Interviewer: The target is a DUF4926 domain-containing protein from an unclassified Nostoc, possibly just one domain of it: MSYSIADDEHETVMVRIGEIVQYIDNYGMQSEGEILSVDSDLNMLYVADGGLIATLSWIHADQLIGD

The starting binder is a nanobody: QVQLVESGGGSVQAGGSLRLSCAASGNISSIVFFGWFRQAPGKEREGVAALMVSNGRTYYADSVKGRFTVSLDNAKNTVYLQMNSLKPEDTALYYCAAVVPNEDDPGTTRQDYDYWGQGTQVTVSA

Structure prediction before any mutation:
């Protein structure tokens, strides 16, 4: 299922549950993770940051990196 | 409601191999992430290997890279840890763990595994 969210420039970006995205995490580090859920009203995504310690974070659409 | 049961532990000489299994049962379709952890006596529990279910991506501690391989058999709902070239420092109680998302408030970060097995002992003698 695809979701529509707005980035910092108010452009609509389409994302899907299960998509792997690159982002700046809530600590300022570049990370990669899988979208588990989307909150279109808040323009936020719930991502599972891969690694030895699973990190599940809500991030804002502005944190997404690249196209 | 997920249950995780480890097996495959035992004693082996340095240089040997073991394969650990973690059978998952219950509401397993909700699992998004599996991890293998270990805890040696007098030390804190540490991550060893992990696997993201959706894409099969794997992650390893530097101390085990090239020696350990984590894999998932979806048909059996079983995660494996193949341990090769074992060293005495690999001696530990090994745990399987799983993450099931529980849609917390937006803006939060969570670093907990939701379900844990009871552990299986691996002993590597010199």
């Amino acid at each position: 299922m695809s979701y529509s969210i707005a980035d910092d420039e108010h452009e609509t970006v389409m994302v899907r549950i299960g998509e792997i995205v690159q982002y700046i995490d809530n600590y300022g580090m570049q990370s990669e993770g899988e979208i588990l859920s989307v909150d279109s009203d808040l323009n936020m995504l719930y991502v599972a940051d891969g690694g030895l310690i699973a990190t599940l974070s809500w991030i804002h659409a502005d944190q997404l990196i690249g196209d | 409601q997920v249950q995780l049961v480890e097996s495959g532990g035992g004693s082996v000489q340095a240089g040997g191999s073991l394969r650990l299994s973690c059978a998952a049962s219950g509401n397993i379709s909700s699992i998004v992430f599996f991890g293998w952890f270990r805890q040696a006596p007098g030390k804190e529990r540490e991550g060893v290997a992990a696997l993201m279910v959706s894409n099969g991506r794997t992650y390893y501690a530097d101390s085990v890279k090239g020696r350990f391989t984590v894999s998932l058999d979806n048909a059996k709902n079983t995660v494996y840890l193949q341990m090769n070239s074992l060293k005495p420092e690999d001696t530990a109680l090994y745990y399987c763990a799983a993450v099931v998302p529980n849609e917390d408030d937006p803006g939060t970060t969570r670093q907990d595994y939701d379900y844990w097995g009871q552990g299986t002992q691996v002993t590597v003698s010199a």

Where is the site?

Designer: Mostly on the target's strands, with hydrophobic Tyr46, Leu56 and Trp58 and acidic Asp25, Asp39 and Asp49, plus a loop from Gly50 to Ala54. Numbering is sequential along each chain, not by an antibody scheme. All structures and outcomes here are computed rather than measured. The starting nanobody, our first running best, has no reliable pose.

Interviewer: Does binding get worse or better with lysine in place of the binder's Met52?

Designer: Worse, the predictions say. This puts a positive charge at a hydrophobic CDR2 position, but neither version has a pose reliable enough to explain the loss.

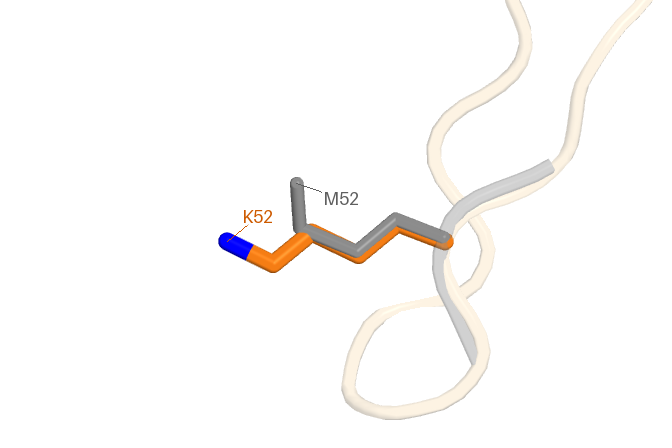
Lysine in place of Met52, with the old side chain gray, the new one orange and target residues, blue elsewhere, too distant to draw. Throughout, dashed lines are the polar contacts of just the one model drawn; a bond that most other predictions lack is treated as absent in the text.

Interviewer: What is the impact of asparagine in place of Gly107?

Designer: Predicted binding is about the same. CDR3 seems to tolerate a small polar side chain here, though the pose stays uncertain.

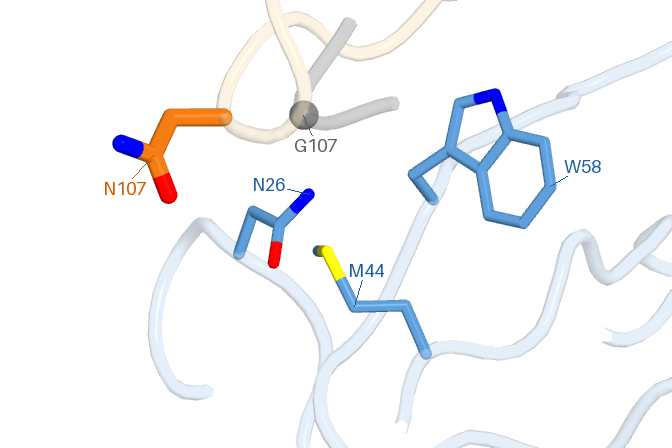
Asparagine in place of Gly107, with target Asn26, Met44 and Trp58.

Interviewer: If the binder carried leucine in place of Gln111, would binding get stronger?

Designer: No, it is predicted to weaken. This CDR3 side chain loses its hydrogen-bonding amide, though I cannot assign it a partner.

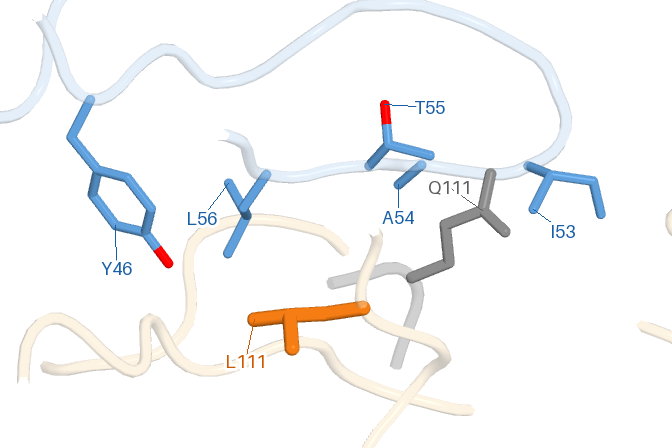
Leucine in place of Gln111, with target Tyr46 and Ile53 to Leu56.

Interviewer: With tyrosine in place of Ala50 and alanine in place of Asp112, would it bind less well than the running best?

Designer: Yes, less well, as modelled. CDR2 gains bulk while CDR3 loses a charge, and their effects cannot be separated.

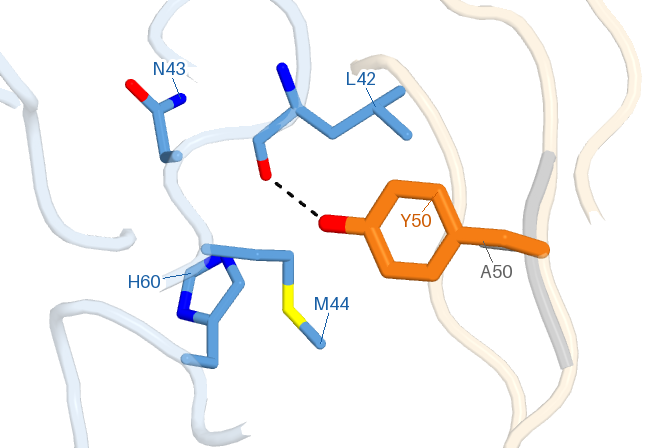
Tyrosine in place of Ala50, with target Leu42, Asn43, Met44 and His60.

Interviewer: Is isoleucine in place of Gly107 worth pursuing?

Designer: No, predicted binding is worse. Since asparagine is tolerated, the trouble may be isoleucine's branched, hydrophobic bulk rather than the loss of glycine.

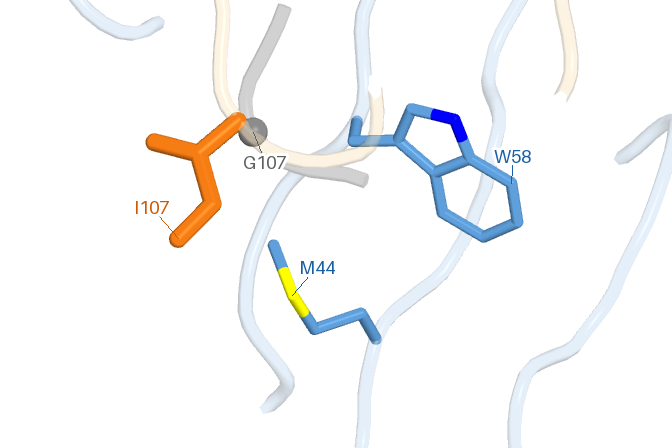
Isoleucine in place of Gly107, with target Met44 and Trp58.

Interviewer: Before I order leucine in place of Tyr113, does it hurt binding?

Designer: Yes, binding is expected to suffer. CDR3 loses an aromatic ring and a hydroxyl, with no dependable contacts to show which matters.

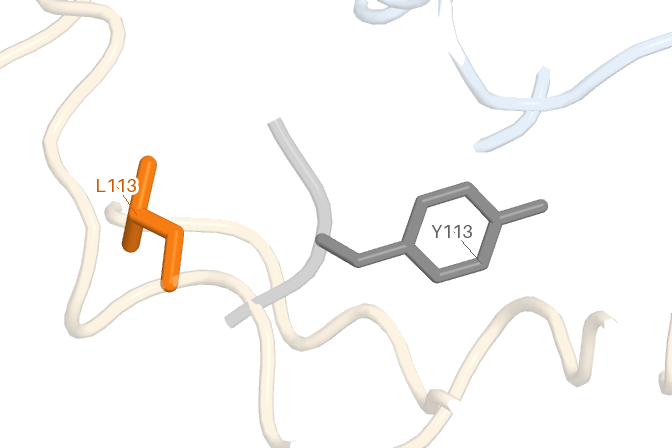
Leucine in place of Tyr113, with no target residue close enough to draw.

Interviewer: Is binding worse or better with tryptophan in place of Phe33?

Designer: Most likely neither, by the prediction. This CDR1 position stays aromatic, and the larger ring leaves the pose unresolved.

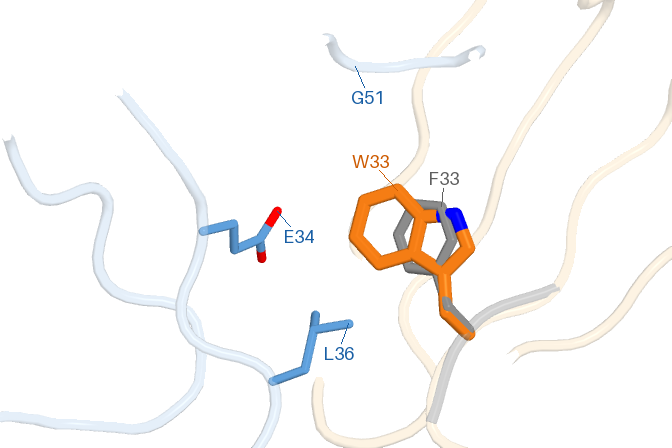
Tryptophan in place of Phe33, with target Glu34, Leu36 and Gly51.

Interviewer: How does phenylalanine in place of Tyr59 affect binding strength?

Designer: Computed strength is essentially unaffected. This CDR2 hydroxyl seems dispensable, at least in a binder with no settled pose.

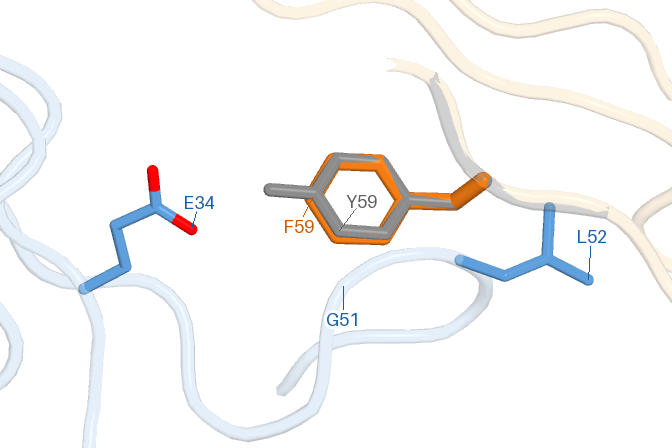
Phenylalanine in place of Tyr59, with target Glu34, Gly51 and Leu52.

Interviewer: Would asparagine in place of Met52 strengthen binding?

Designer: No, modelled binding weakens instead. Together with the lysine round, that suggests this position prefers a hydrophobic side chain.

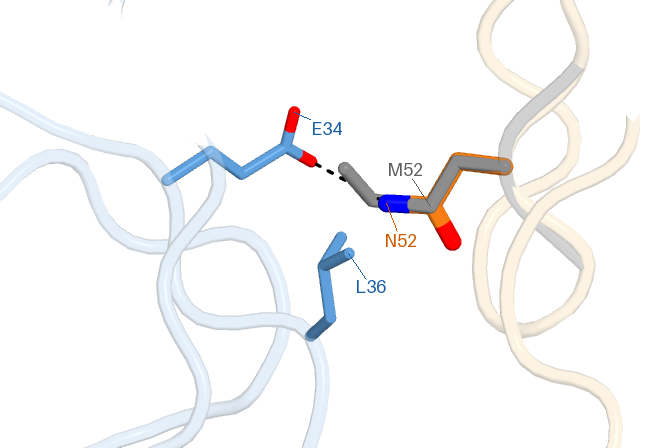
Asparagine in place of Met52, with target Glu34 and Leu36.

Interviewer: Would tyrosine in place of Gln111 fall behind the running best?

Designer: Yes, it is predicted to bind less well. Tyrosine can hydrogen bond, but its rigid ring may be a poor substitute for a flexible amide.

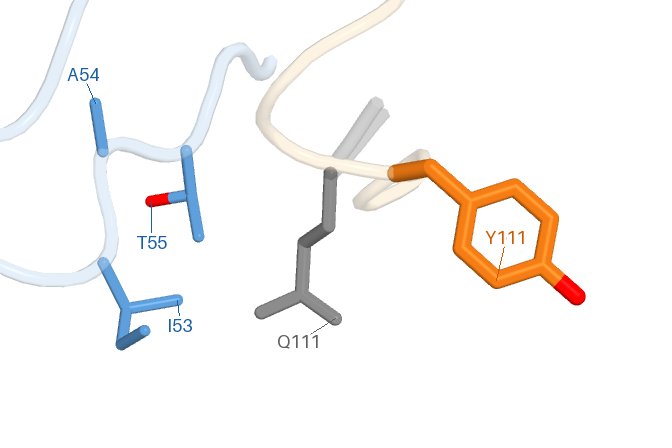
Tyrosine in place of Gln111, with target Ile53, Ala54 and Thr55.

Interviewer: Is proline in place of Arg110 worth taking further?

Designer: No, it binds worse in the prediction. Proline removes a positive charge and constrains the CDR3 backbone, and either could be responsible.

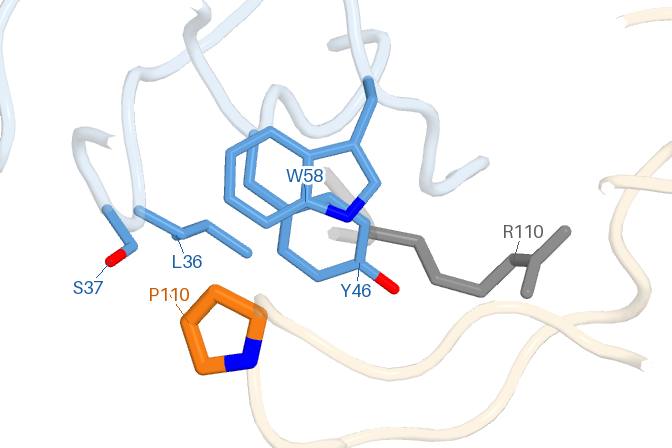
Proline in place of Arg110, with target Leu36, Ser37, Tyr46 and Trp58.

Interviewer: Before tyrosine in place of Ser54 goes on the order sheet, does it hurt?

Designer: Yes, predicted binding suffers. A large ring may crowd this part of CDR2, but no trustworthy pose confirms that.

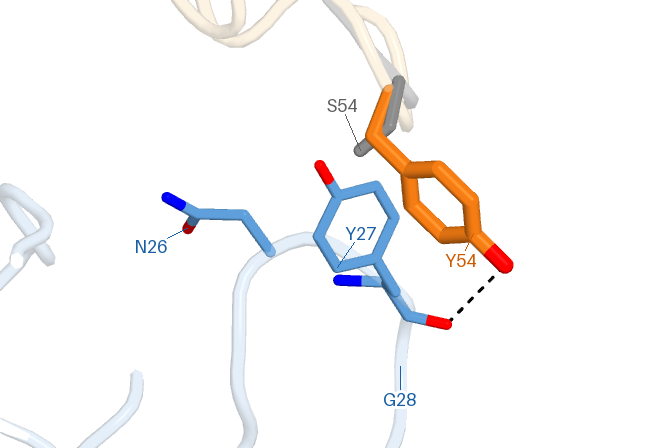
Tyrosine in place of Ser54, with target Asn26, Tyr27 and Gly28.

Interviewer: Does glycine in place of Gln111 make binding worse or better?

Designer: Worse, as computed. Leucine, tyrosine and glycine all fall short, suggesting that glutamine itself contributes. The starting sequence remains the running best.

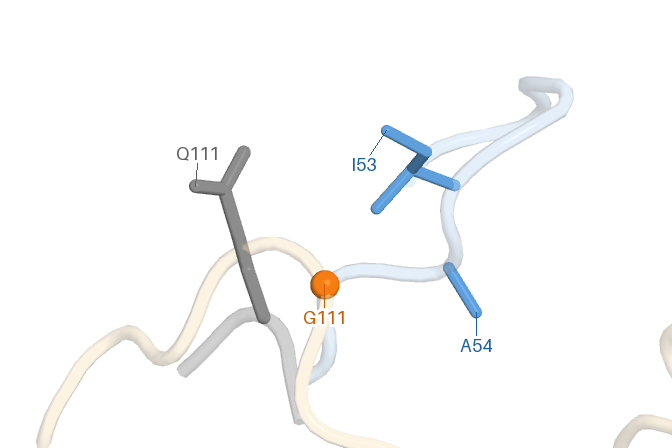
Glycine in place of Gln111, with target Ile53 and Ala54.

Interviewer: What is the impact of arginine in place of Pro106, together with threonine in place of Asp112?

Designer: Predicted binding strength increases, and both CDR3 replacements enter the running best. A credible pose now appears. Arg106 forms a salt bridge with the target's Asp39 and rests against its Trp58, while Thr112 hydrogen bonds to the target's backbone at Ala54. Adding a positive charge and removing a negative one plausibly suits this acidic site, but this round cannot divide the credit.

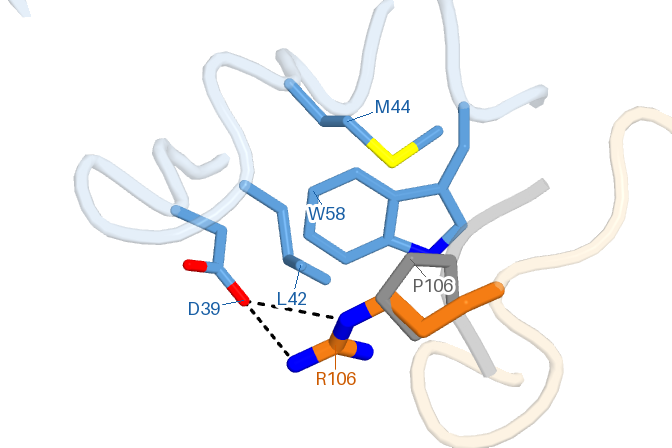
Arginine in place of Pro106, with target Asp39, Leu42, Met44 and Trp58.

Interviewer: If the binder carried tryptophan in place of Tyr59, would binding get stronger?

Designer: Yes, it is predicted to strengthen, and Trp59 is carried forward. Both rings lie against the target's Gly50 and Gly51. Glycines leave the backbone exposed, and tryptophan's broader face may cover it better.

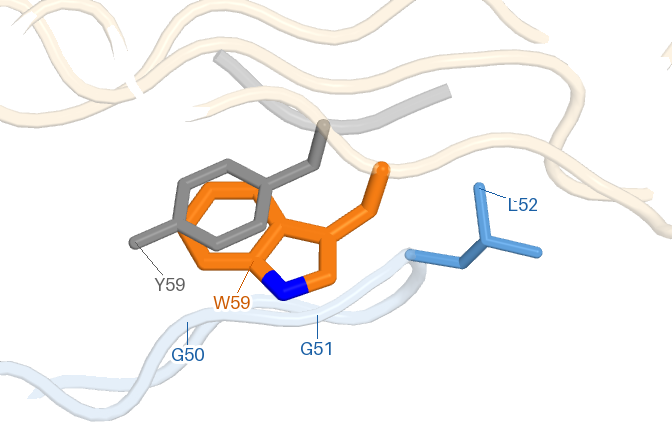
Tryptophan in place of Tyr59, with target Gly50, Gly51 and Leu52.

Interviewer: With isoleucine in place of Gln111, would it bind less well than the running best?

Designer: Yes, far less well in the prediction, and the pose becomes unreliable. Gln111 nestles against the target's Tyr46 and Leu56, hydrogen bonding to the former and pairing backbones with the latter. Isoleucine has no polar side chain to offer, and its branching might disturb that pairing.

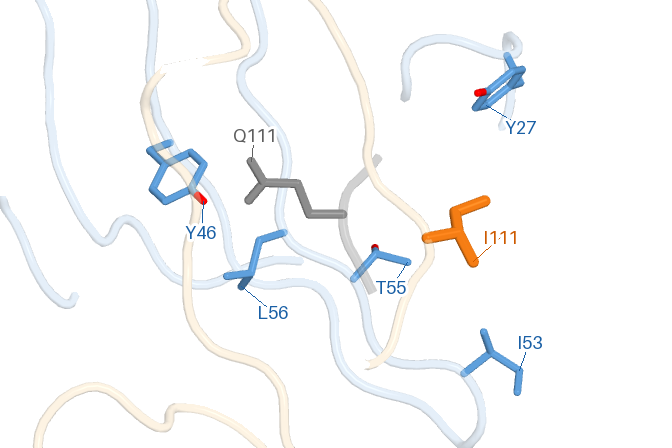
Isoleucine in place of Gln111, with target residues including Tyr46, Thr55 and Leu56.

Interviewer: Is proline back in place of Arg106 worth pursuing?

Designer: No, predicted binding is far worse. Proline still touches the target's Leu42 and Trp58, but the salt bridge to Asp39 disappears. The binder's Glu103 also loses its backbone hydrogen bond to target Trp58, and its Thr108 loses a backbone hydrogen bond and packing with target Asn26. Since Thr112 stays, this isolates the value of Arg106, which may anchor the surrounding loop.

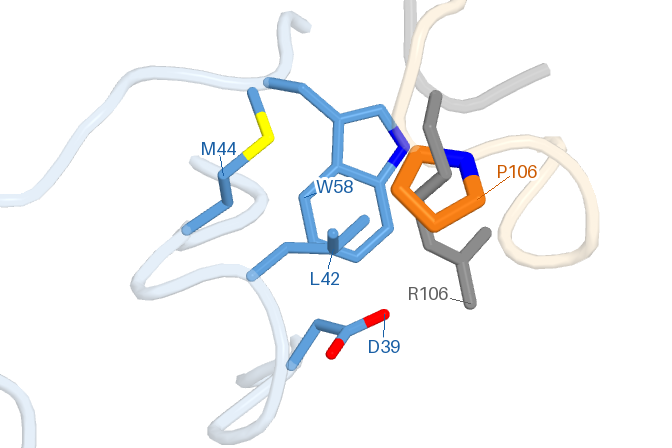
Proline in place of Arg106, with target Asp39, Leu42, Met44 and Trp58.

Interviewer: Before I order histidine in place of Trp59, does it hurt binding?

Designer: Yes, modelled binding suffers greatly. Tryptophan covers the target's Gly50 and Gly51, whereas histidine yields no dependable pose. Its smaller, more polar ring may cover too little, consistent with phenylalanine matching tyrosine and tryptophan beating it.

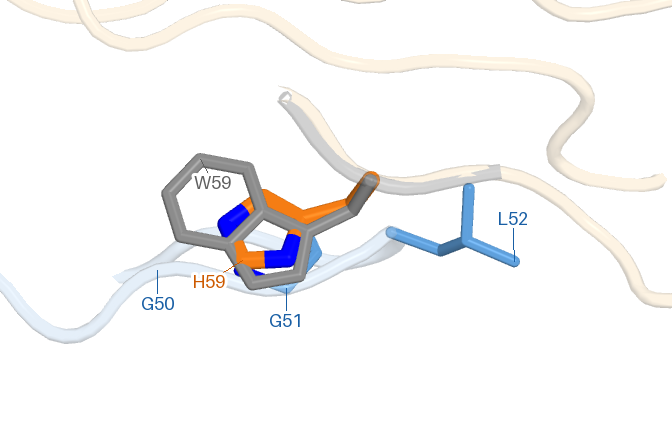
Histidine in place of Trp59, with target Gly50, Gly51 and Leu52.

Interviewer: Does binding get worse or better with leucine in place of Val99?

Designer: Better, by the prediction, so it joins the running best. At this CDR3 position, valine touches only the target's Leu56, while the longer leucine also reaches Ala54 and Thr55, probably filling the space more fully.

Other contacts shift and may contribute. The binder's Thr108 trades packing against target Asn26 for a hydrogen bond to it, and now touches Trp58. Its Arg110 gains a hydrogen bond to target Tyr23 but leaves Tyr27, and its Ser54 loses a hydrogen bond to target Glu34.

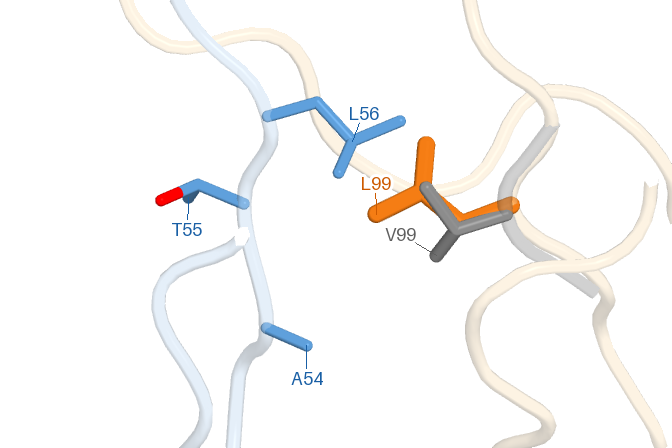
Leucine in place of Val99, with target Ala54, Thr55 and Leu56.

Interviewer: Which design is best overall?

Designer: The one carrying Trp59, Leu99, Arg106 and Thr112. It is predicted to bind far better than the start, with moderate confidence in its interface: QVQLVESGGGSVQAGGSLRLSCAASGNISSIVFFGWFRQAPGKEREGVAALMVSNGRTWYADSVKGRFTVSLDNAKNTVYLQMNSLKPEDTALYYCAALVPNEDDRGTTRQTYDYWGQGTQVTVSA

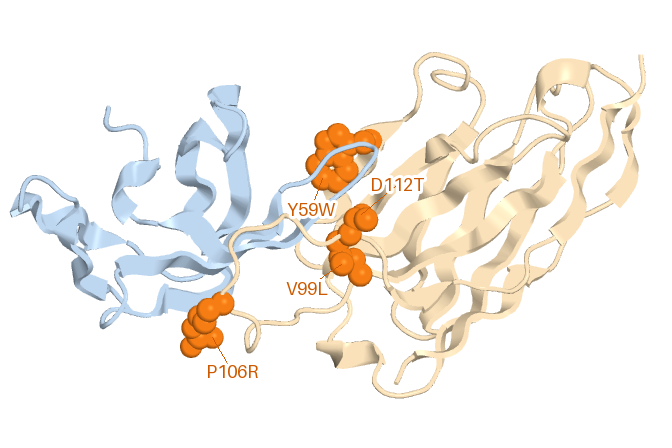
The whole complex, with the target pale blue, the binder pale orange and side chains that differ from the start as orange spheres.

Interviewer: What does this target want from a binder?

Designer: The predictions favor arginines facing its acids: binder Arg106 with Asp39, Arg110 with Asp25 and Asp49, and the untested Arg57 with Glu32. They also favor hydrophobic cover, with a broad ring at binder position 59 over the target's glycines, leucine at 99 and an aromatic at 33 against its Ala54 and Leu56. Methionine at 52, lying against target Glu34, is worth keeping.

CDR3 supplies the hydrogen bonds. The backbones of Glu103 and Asp105 engage target Trp58, while Gln111 and Thr112 engage the target's backbone, though threonine's benefit is never isolated.

In the binder, the predictions argue against proline at 106 or 110, polar replacements at 52, tyrosine at 54, histidine at 59, isoleucine at 107, leucine at 113 and every replacement tried for Gln111.